User: The target is a head-tail adaptor protein from the Terrabacteria group.

Target sequence: MGYFTNLLTQRAVLKTVNGSDSDGRPNIIALDEIDCRIEFKHSLTVNSQGQELTSSGRLYTESVVKVDDILEIKDKEFKVINVNPYYPLADSICAVNEVYFA

Starting binder: SKRELVKRFVEEVLKKAREVGIEDFEGIKAFYPKDDSLPVLVFVKAKGDPEEVVEKLKRIPEVKDAYFEPDDGYITFSLDPKNLHMLVQN

Predicted starting complex, target first:
Amino acid sequence: MGYFTNLLTQRAVLKTVNGSDSDGRPNIIALDEIDCRIEFKHSLTVNSQGQELTSSGRLYTESVVKVDDILEIKDKEFKVINVNPYYPLADSICAVNEVYFA
Amino acid sequence: SKRELVKRFVEEVLKKAREVGIEDFEGIKAFYPKDDSLPVLVFVKAKGDPEEVVEKLKRIPEVKDAYFEPDDGYITFSLDPKNLHMLVQN
């Protein structure tokens, strides 16, 4: 099935955000359970604007994730602050996203 | 190609791992980033004590970071991309 099945054995809820609602809160348009591998390790990441950001952790997933989406992991919500696409060395059409959250 | 260069880079690091006494890995999954400034990522399953393997990996100059995840049994290590051009010349 997926190339990453034995690596992406954890679950998170991805709350897809599209802009803000009338109260200025994130406008959540979808909730999906995603297969992932989660690492809770404080680290620095550099976003597309060149800003150096401190993360609470990162995860790997085949799912489409955008900056400002919300991840729910073990009763806590985290904001996606950076996404880095990765490609397998194996001959595969599937990419994996390295997602930093805080 | 970038994929082939990264493949040779990973193979050279795995060779150095054997030189420091790490048994050949199982289930090697390696990934390279779209952004060339980011590290190459390698996920492996070790033969033997994974914490001992992690400590040996950290002694390899090309390895930027390494750790063991007990929940899935994978060792993850990252490779500093600044060494990639040196492998092409050798």

All structures and binding outcomes here are computed predictions, not measurements.

The first round makes the binder replacements K34M and L41M. K34 pairs backbones with target P85 and touches Y87, while L41 rests on target Y60 and Y86. Would you expect a looser hold?

Model: Yes, the predicted hold loosens. M34 keeps only target Y87, and M41 only Y86. Either loss could matter. The starting binder remains the working design.

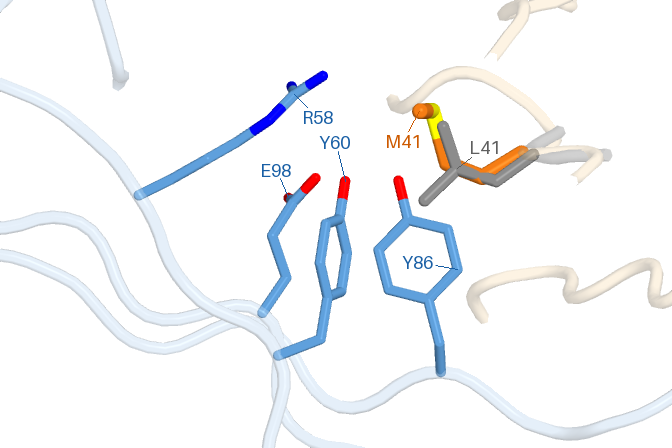
L41M by target R58, Y60, Y86 and E98, with the old side chain gray, the new orange and the target blue. Each close-up shows one of several predicted models, with close polar atoms joined by dashes; the text goes by what most predictions agree on, which may be fewer bonds.

User: G27 has no steady target contact, and K29 touches target L7. Is the binder improved by G27D with K29F?

Model: It appears so in the model, and both enter the working design. D27 has no steady partner, while F29 meets target Y3, F4 and I93. A ring plausibly suits that hydrophobic patch, though neither replacement is tested alone.

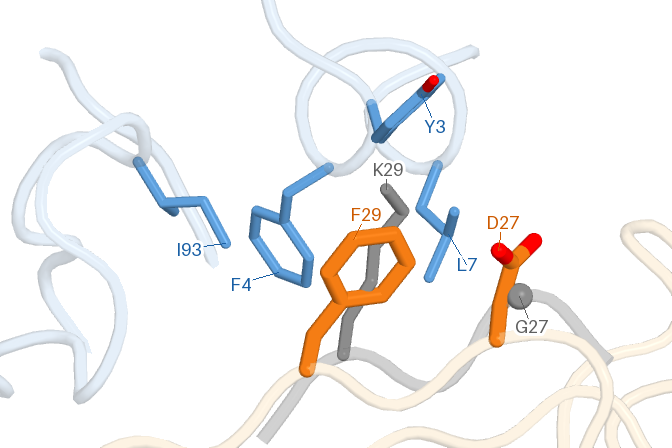
K29F and G27D, with target Y3, F4, L7 and I93.

User: F43 lies against target F4, L7, R37 and Y60, and T76 hydrogen-bonds to target R37. Suppose F43M and T76I are introduced. What happens?

Model: Predicted binding weakens sharply. M43 retains only target F4, and I76 trades the hydrogen bond for contact with target L7. Both losses may contribute.

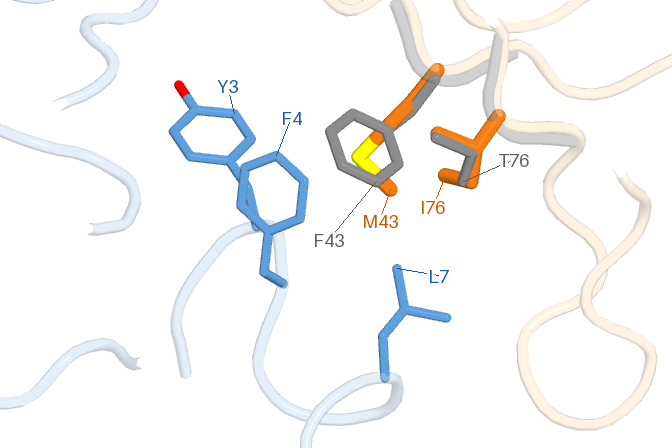
F43M and T76I by target Y3, F4 and L7, with the old binder overlaid on the new pose.

User: Binder D72 forms a salt bridge with target R37, which binder F43 also touches. Up, down or flat: binding after F43T and D72E?

Model: Down, as predicted. E72 preserves the bridge, but T43 only grazes target L7 and R37, so the missing ring is the likelier cause.

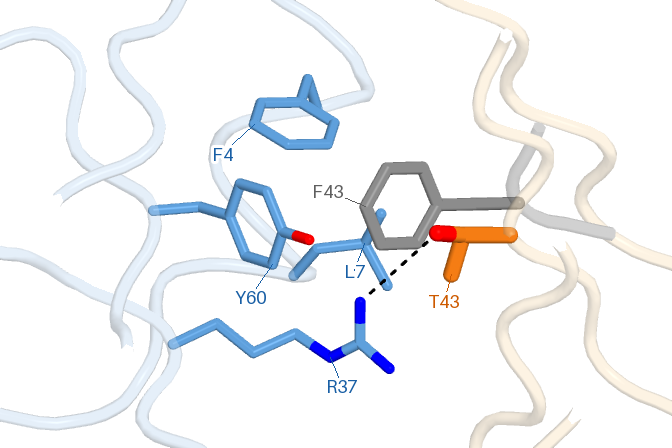
F43T by target F4, L7, R37 and Y60.

User: Y32 pairs backbones with target Y87 and touches L89, while F43 covers the patch around target Y60. Does binding go down after Y32H and F43H?

Model: Yes, predicted binding falls steeply. The model cannot place this binder reliably, so there are no contacts to explain why.

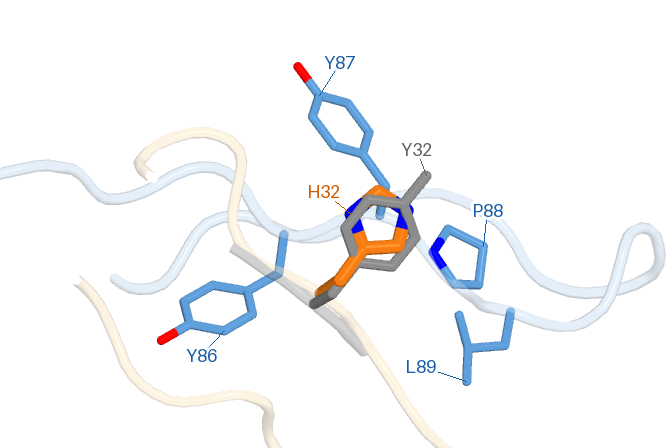
Y32H with target Y86, Y87, P88 and L89.

User: L41 touches target Y60 and Y86, and Y74 touches target L7. Is L41F with Y74W an upgrade?

Model: No, it is a predicted downgrade. F41 exchanges target Y60 for R58, and W74 adds a hydrogen bond to the backbone of target N6. The added bulk may disturb neighbors, as binder F29 and F31 lose target I93.

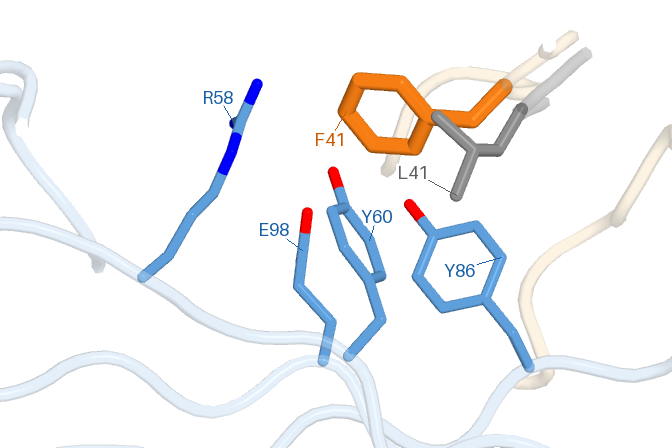
L41F by target R58, Y60, Y86 and E98.

User: The P39 backbone hydrogen-bonds to target Y86, and Y74 leans on target L7. Would you expect P39D with Y74F to loosen the hold?

Model: Yes, the modelled hold loosens. Both contacts survive, though binder K7 leaves target L89. The contacts offer no clear explanation.

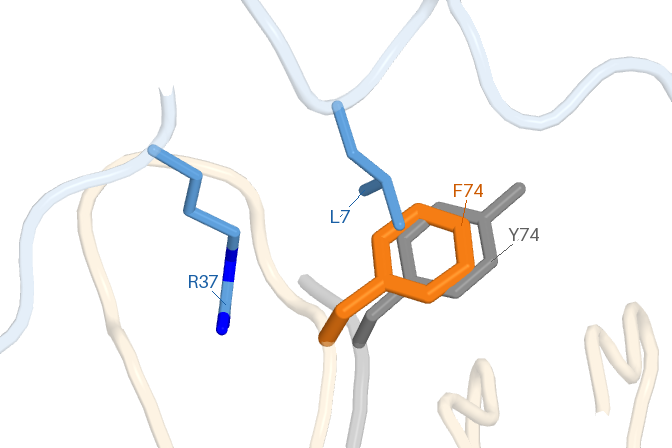
Y74F by target L7 and R37.

User: Is the binder improved by F43D alone, replacing the ring against target F4, L7, R37 and Y60?

Model: It appears not; predicted binding is far worse. D43 keeps target L7 and forms a salt bridge with R37, but loses F4 and Y60. A charge pair apparently cannot make up for that aromatic packing.

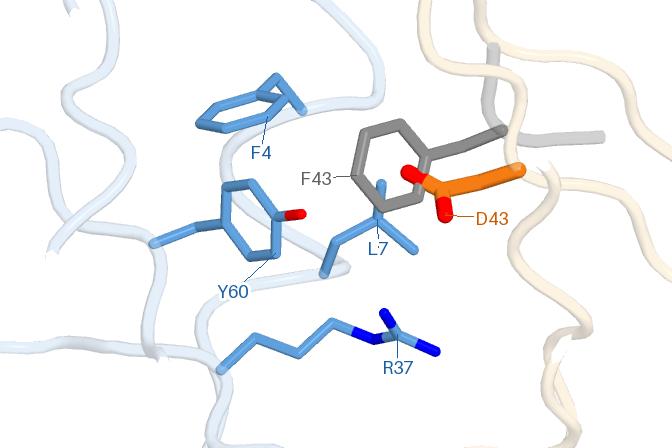
F43D by target F4, L7, R37 and Y60.

User: F31, on the binder's first strand, touches target F4, Y86, Y87, P88, I93 and V96. What would F31L do?

Model: Binding is predicted to improve, and L31 joins the working design. It gives up target Y87 and I93 but reaches Y60, while binder I28 now touches target M1 and pairs backbones with G2. The smaller side chain may let the strand settle more closely.

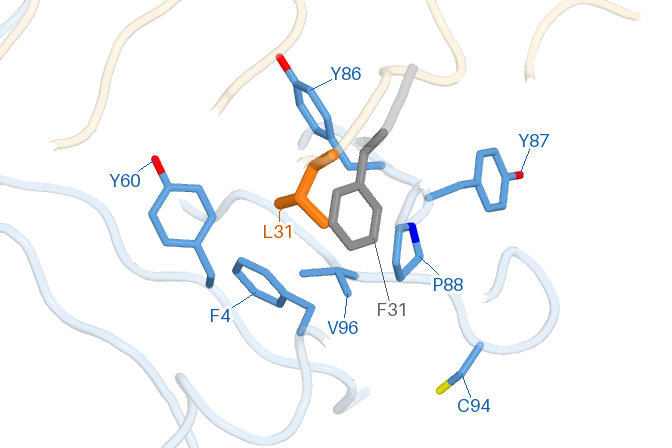
F31L by target F4, Y60, Y86, P88 and V96.

User: L31 now sits among target F4, Y60, Y86, P88 and V96, and L38 touches target N84. Up, down or flat after L31F and L38F?

Model: Down, in the prediction. F38 still touches target N84, but F31 loses target Y60, and binder I28 releases target M1 and G2. Undoing the previous replacement probably explains it.

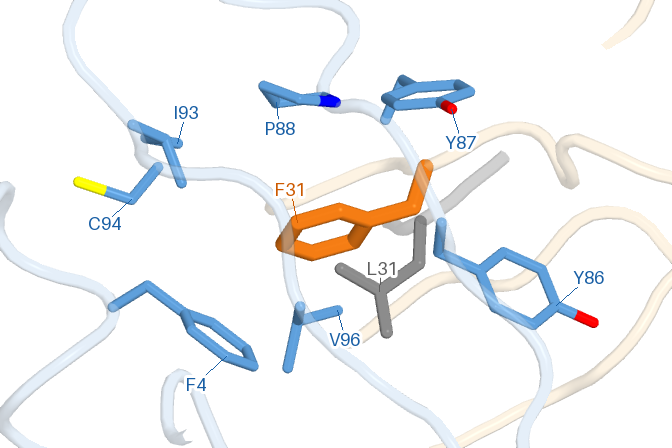
L31F by target F4, Y86, P88, I93 and V96.

User: P33 touches target Y86, and L38 touches target N84. Does binding drop after P33Y and L38D?

Model: Yes, the predicted drop is large. Y33 contacts target P85 and Y86, while D38 merely brushes Y86. Binder K34 and P39 lose their backbone hydrogen bonds to the target, suggesting a displaced loop.

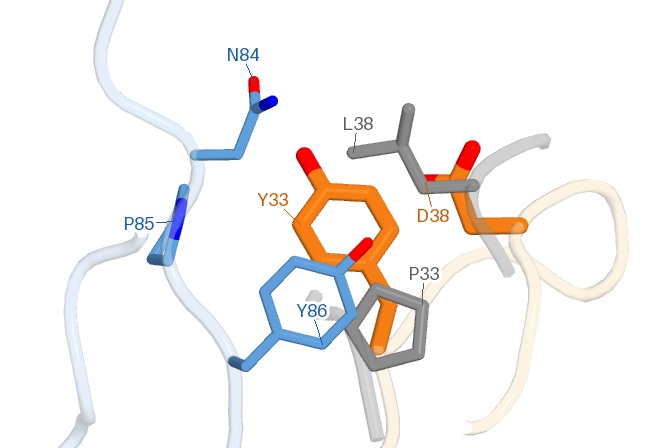
P33Y and L38D by target N84, P85 and Y86.

User: R3, in the first helix, hydrogen-bonds to the backbone of target L89 and A90. Y32 lines target Y87, P88 and L89 and bonds to S92. Is R3K with Y32K an upgrade?

Model: No, it is a major predicted downgrade. K3 has no steady contact, and K32 keeps only its backbone pairing and target L89. Lysine seems to replace neither arginine's branched hydrogen-bonding tip nor tyrosine's flat face, though their shares are unknown.

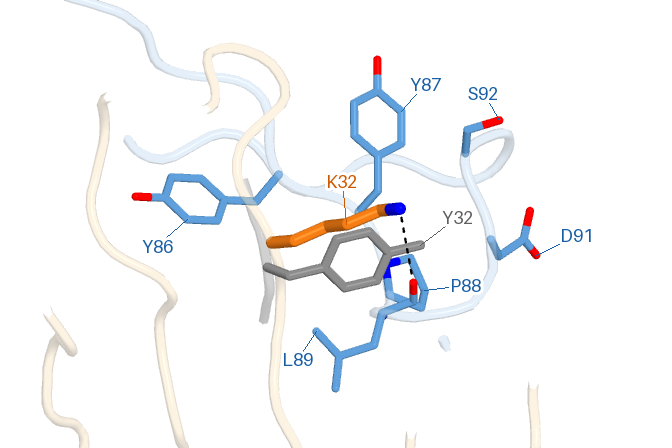
Y32K by target Y87, P88, L89 and S92.

User: Binder K7 touches target L89. Would you expect K7L to loosen the hold?

Model: No, the predicted hold is about the same. Leucine touches target L89 too, perhaps doing what lysine's carbon chain does. The working design keeps K7.

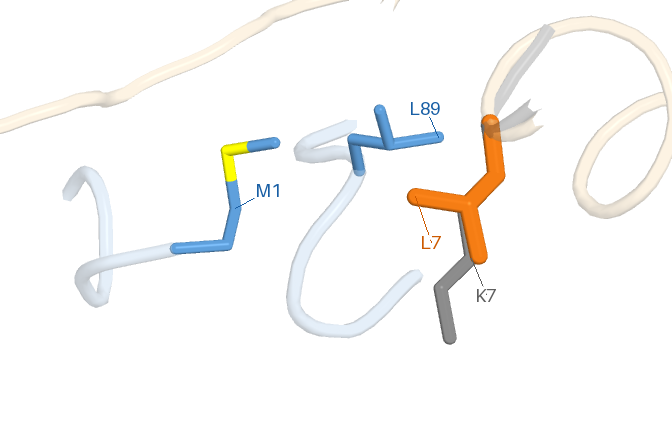
K7L by target M1 and L89.

User: F43 still spans target F4, L7, R37 and Y60. Is the binder improved by F43E?

Model: It appears not; computed binding worsens. E43 bridges to target R37 but loses F4 and Y60 and approaches E39. Lost packing and charge repulsion probably outweigh the bridge.

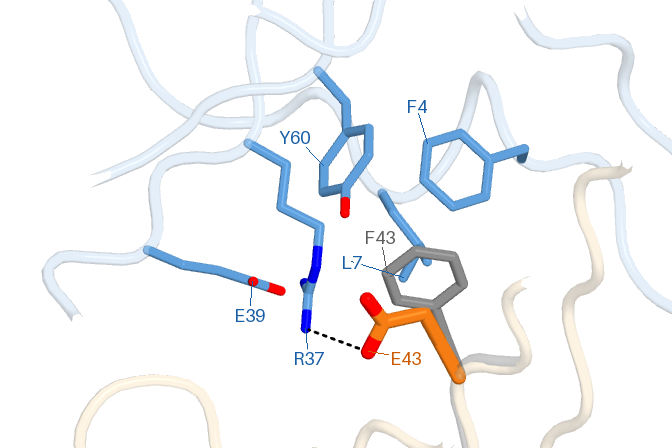
F43E by target F4, L7, R37, E39 and Y60.

User: L31 reaches target Y60, and Y32 contacts target Y87, P88, L89 and S92. Suppose L31F and Y32L go in. What happens?

Model: Binding is expected to weaken. F31 again loses target Y60, and L32 retains only backbone pairing with target Y87. Losing tyrosine may add to the cost of restoring phenylalanine.

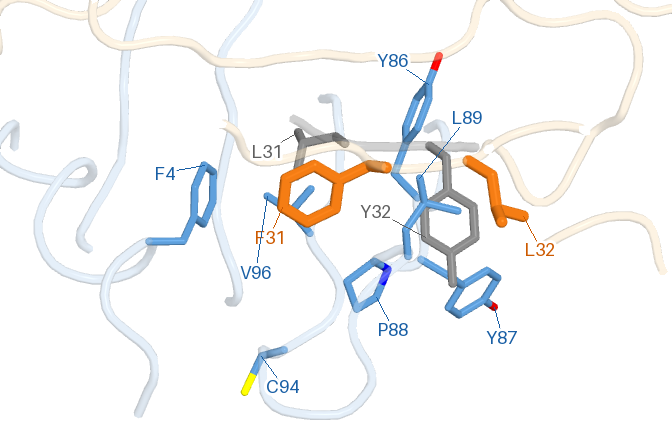
L31F and Y32L by target F4, Y86, Y87, P88 and L89.

User: Y67 rests on target E39 and K41, and L31 on the pocket by target Y60. Up, down or flat after L31F and Y67M?

Model: Down, by the model. M67 keeps only target E39, and binder I28 again loses its contacts. The return of F31 could be enough to explain this.

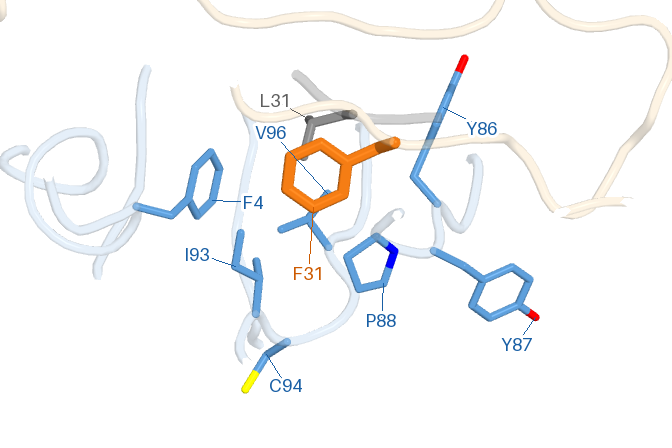
L31F by target F4, Y86, Y87, P88 and I93.

User: L31's contacts include target P88, and D72 bridges to target R37. Does binding go down after L31M and D72Y?

Model: Yes, predicted binding goes down. M31 loses target P88, and Y72 touches target R37 without a salt bridge. Poorer fit or the missing charge could be responsible.

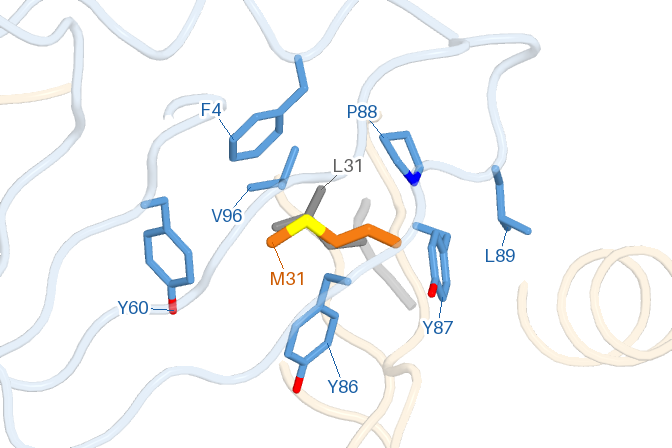
L31M by target F4, Y60, Y86, P88 and V96.

User: D49, in a loop, has no steady target contact, and E69, on the third strand, skims target R37 through F40. Is D49S with E69K an upgrade?

Model: Yes, it is a predicted upgrade, and both are kept. S49 has no steady partner, but K69 lies along target R37 and hydrogen-bonds to Q10 and the I38 backbone. Lysine can donate hydrogen bonds where glutamate cannot, which may help, although its effect is not isolated.

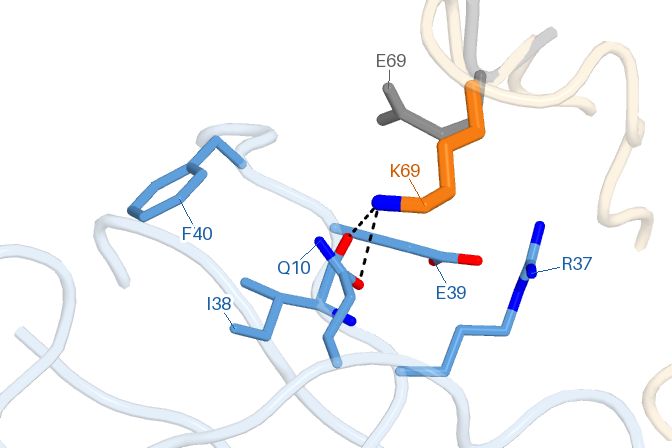
E69K by target Q10, R37, I38, E39 and F40.

User: R3 bonds to the backbone of target L89 and A90, and L31 fills the pocket by target Y60. Would you expect R3F with L31K to loosen the hold?

Model: Yes, the predicted hold loosens greatly. F3 touches target L89 and A90 without hydrogen bonds, and K31 loses target Y60. Placing a charge among hydrophobic residues is probably costly too.

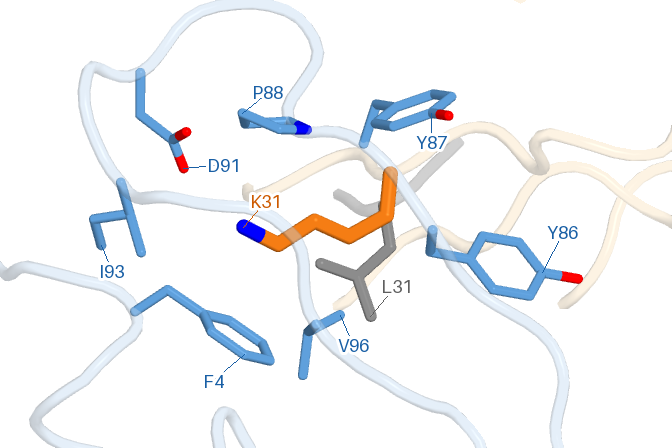
L31K by target F4, Y86, Y87, P88 and V96.

User: Which design is best overall?

Model: The one carrying G27D, K29F, F31L, D49S and E69K, which is predicted to bind far better than the start, with a confidently modelled interface.

Final binder: SKRELVKRFVEEVLKKAREVGIEDFEDIFALYPKDDSLPVLVFVKAKGSPEEVVEKLKRIPEVKDAYFKPDDGYITFSLDPKNLHMLVQN

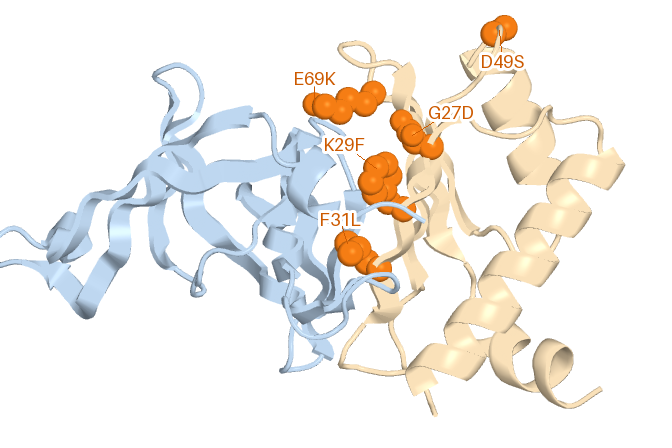
The final complex, with the target pale blue, the binder pale orange and side chains that differ from the start as orange spheres.

User: What does this target want from a binder?

Model: The predictions favor backbone pairing from binder I28, A30, Y32 and K34 to target G2, L89, Y87 and P85, respectively. Beside it they favor hydrophobic packing, with rings at binder positions 29, 32 and 43 and leucines at 31 and 41. The evidence is cleanest for L31 and F43, since those positions are changed alone.

Around that core, the favored design has polar partners: binder R3 for the backbone of target L89 and A90, binder K69 for target Q10 and I38, and binder D65 and D72 for target K41 and R37.

The predictions argue against an acid at binder position 43, even when it gains a salt bridge, and against phenylalanine at 31. Paired replacements also suggest avoiding lysine at 3, 31 or 32, and anything that pulls the loop after binder P33 from its backbone hydrogen bonds.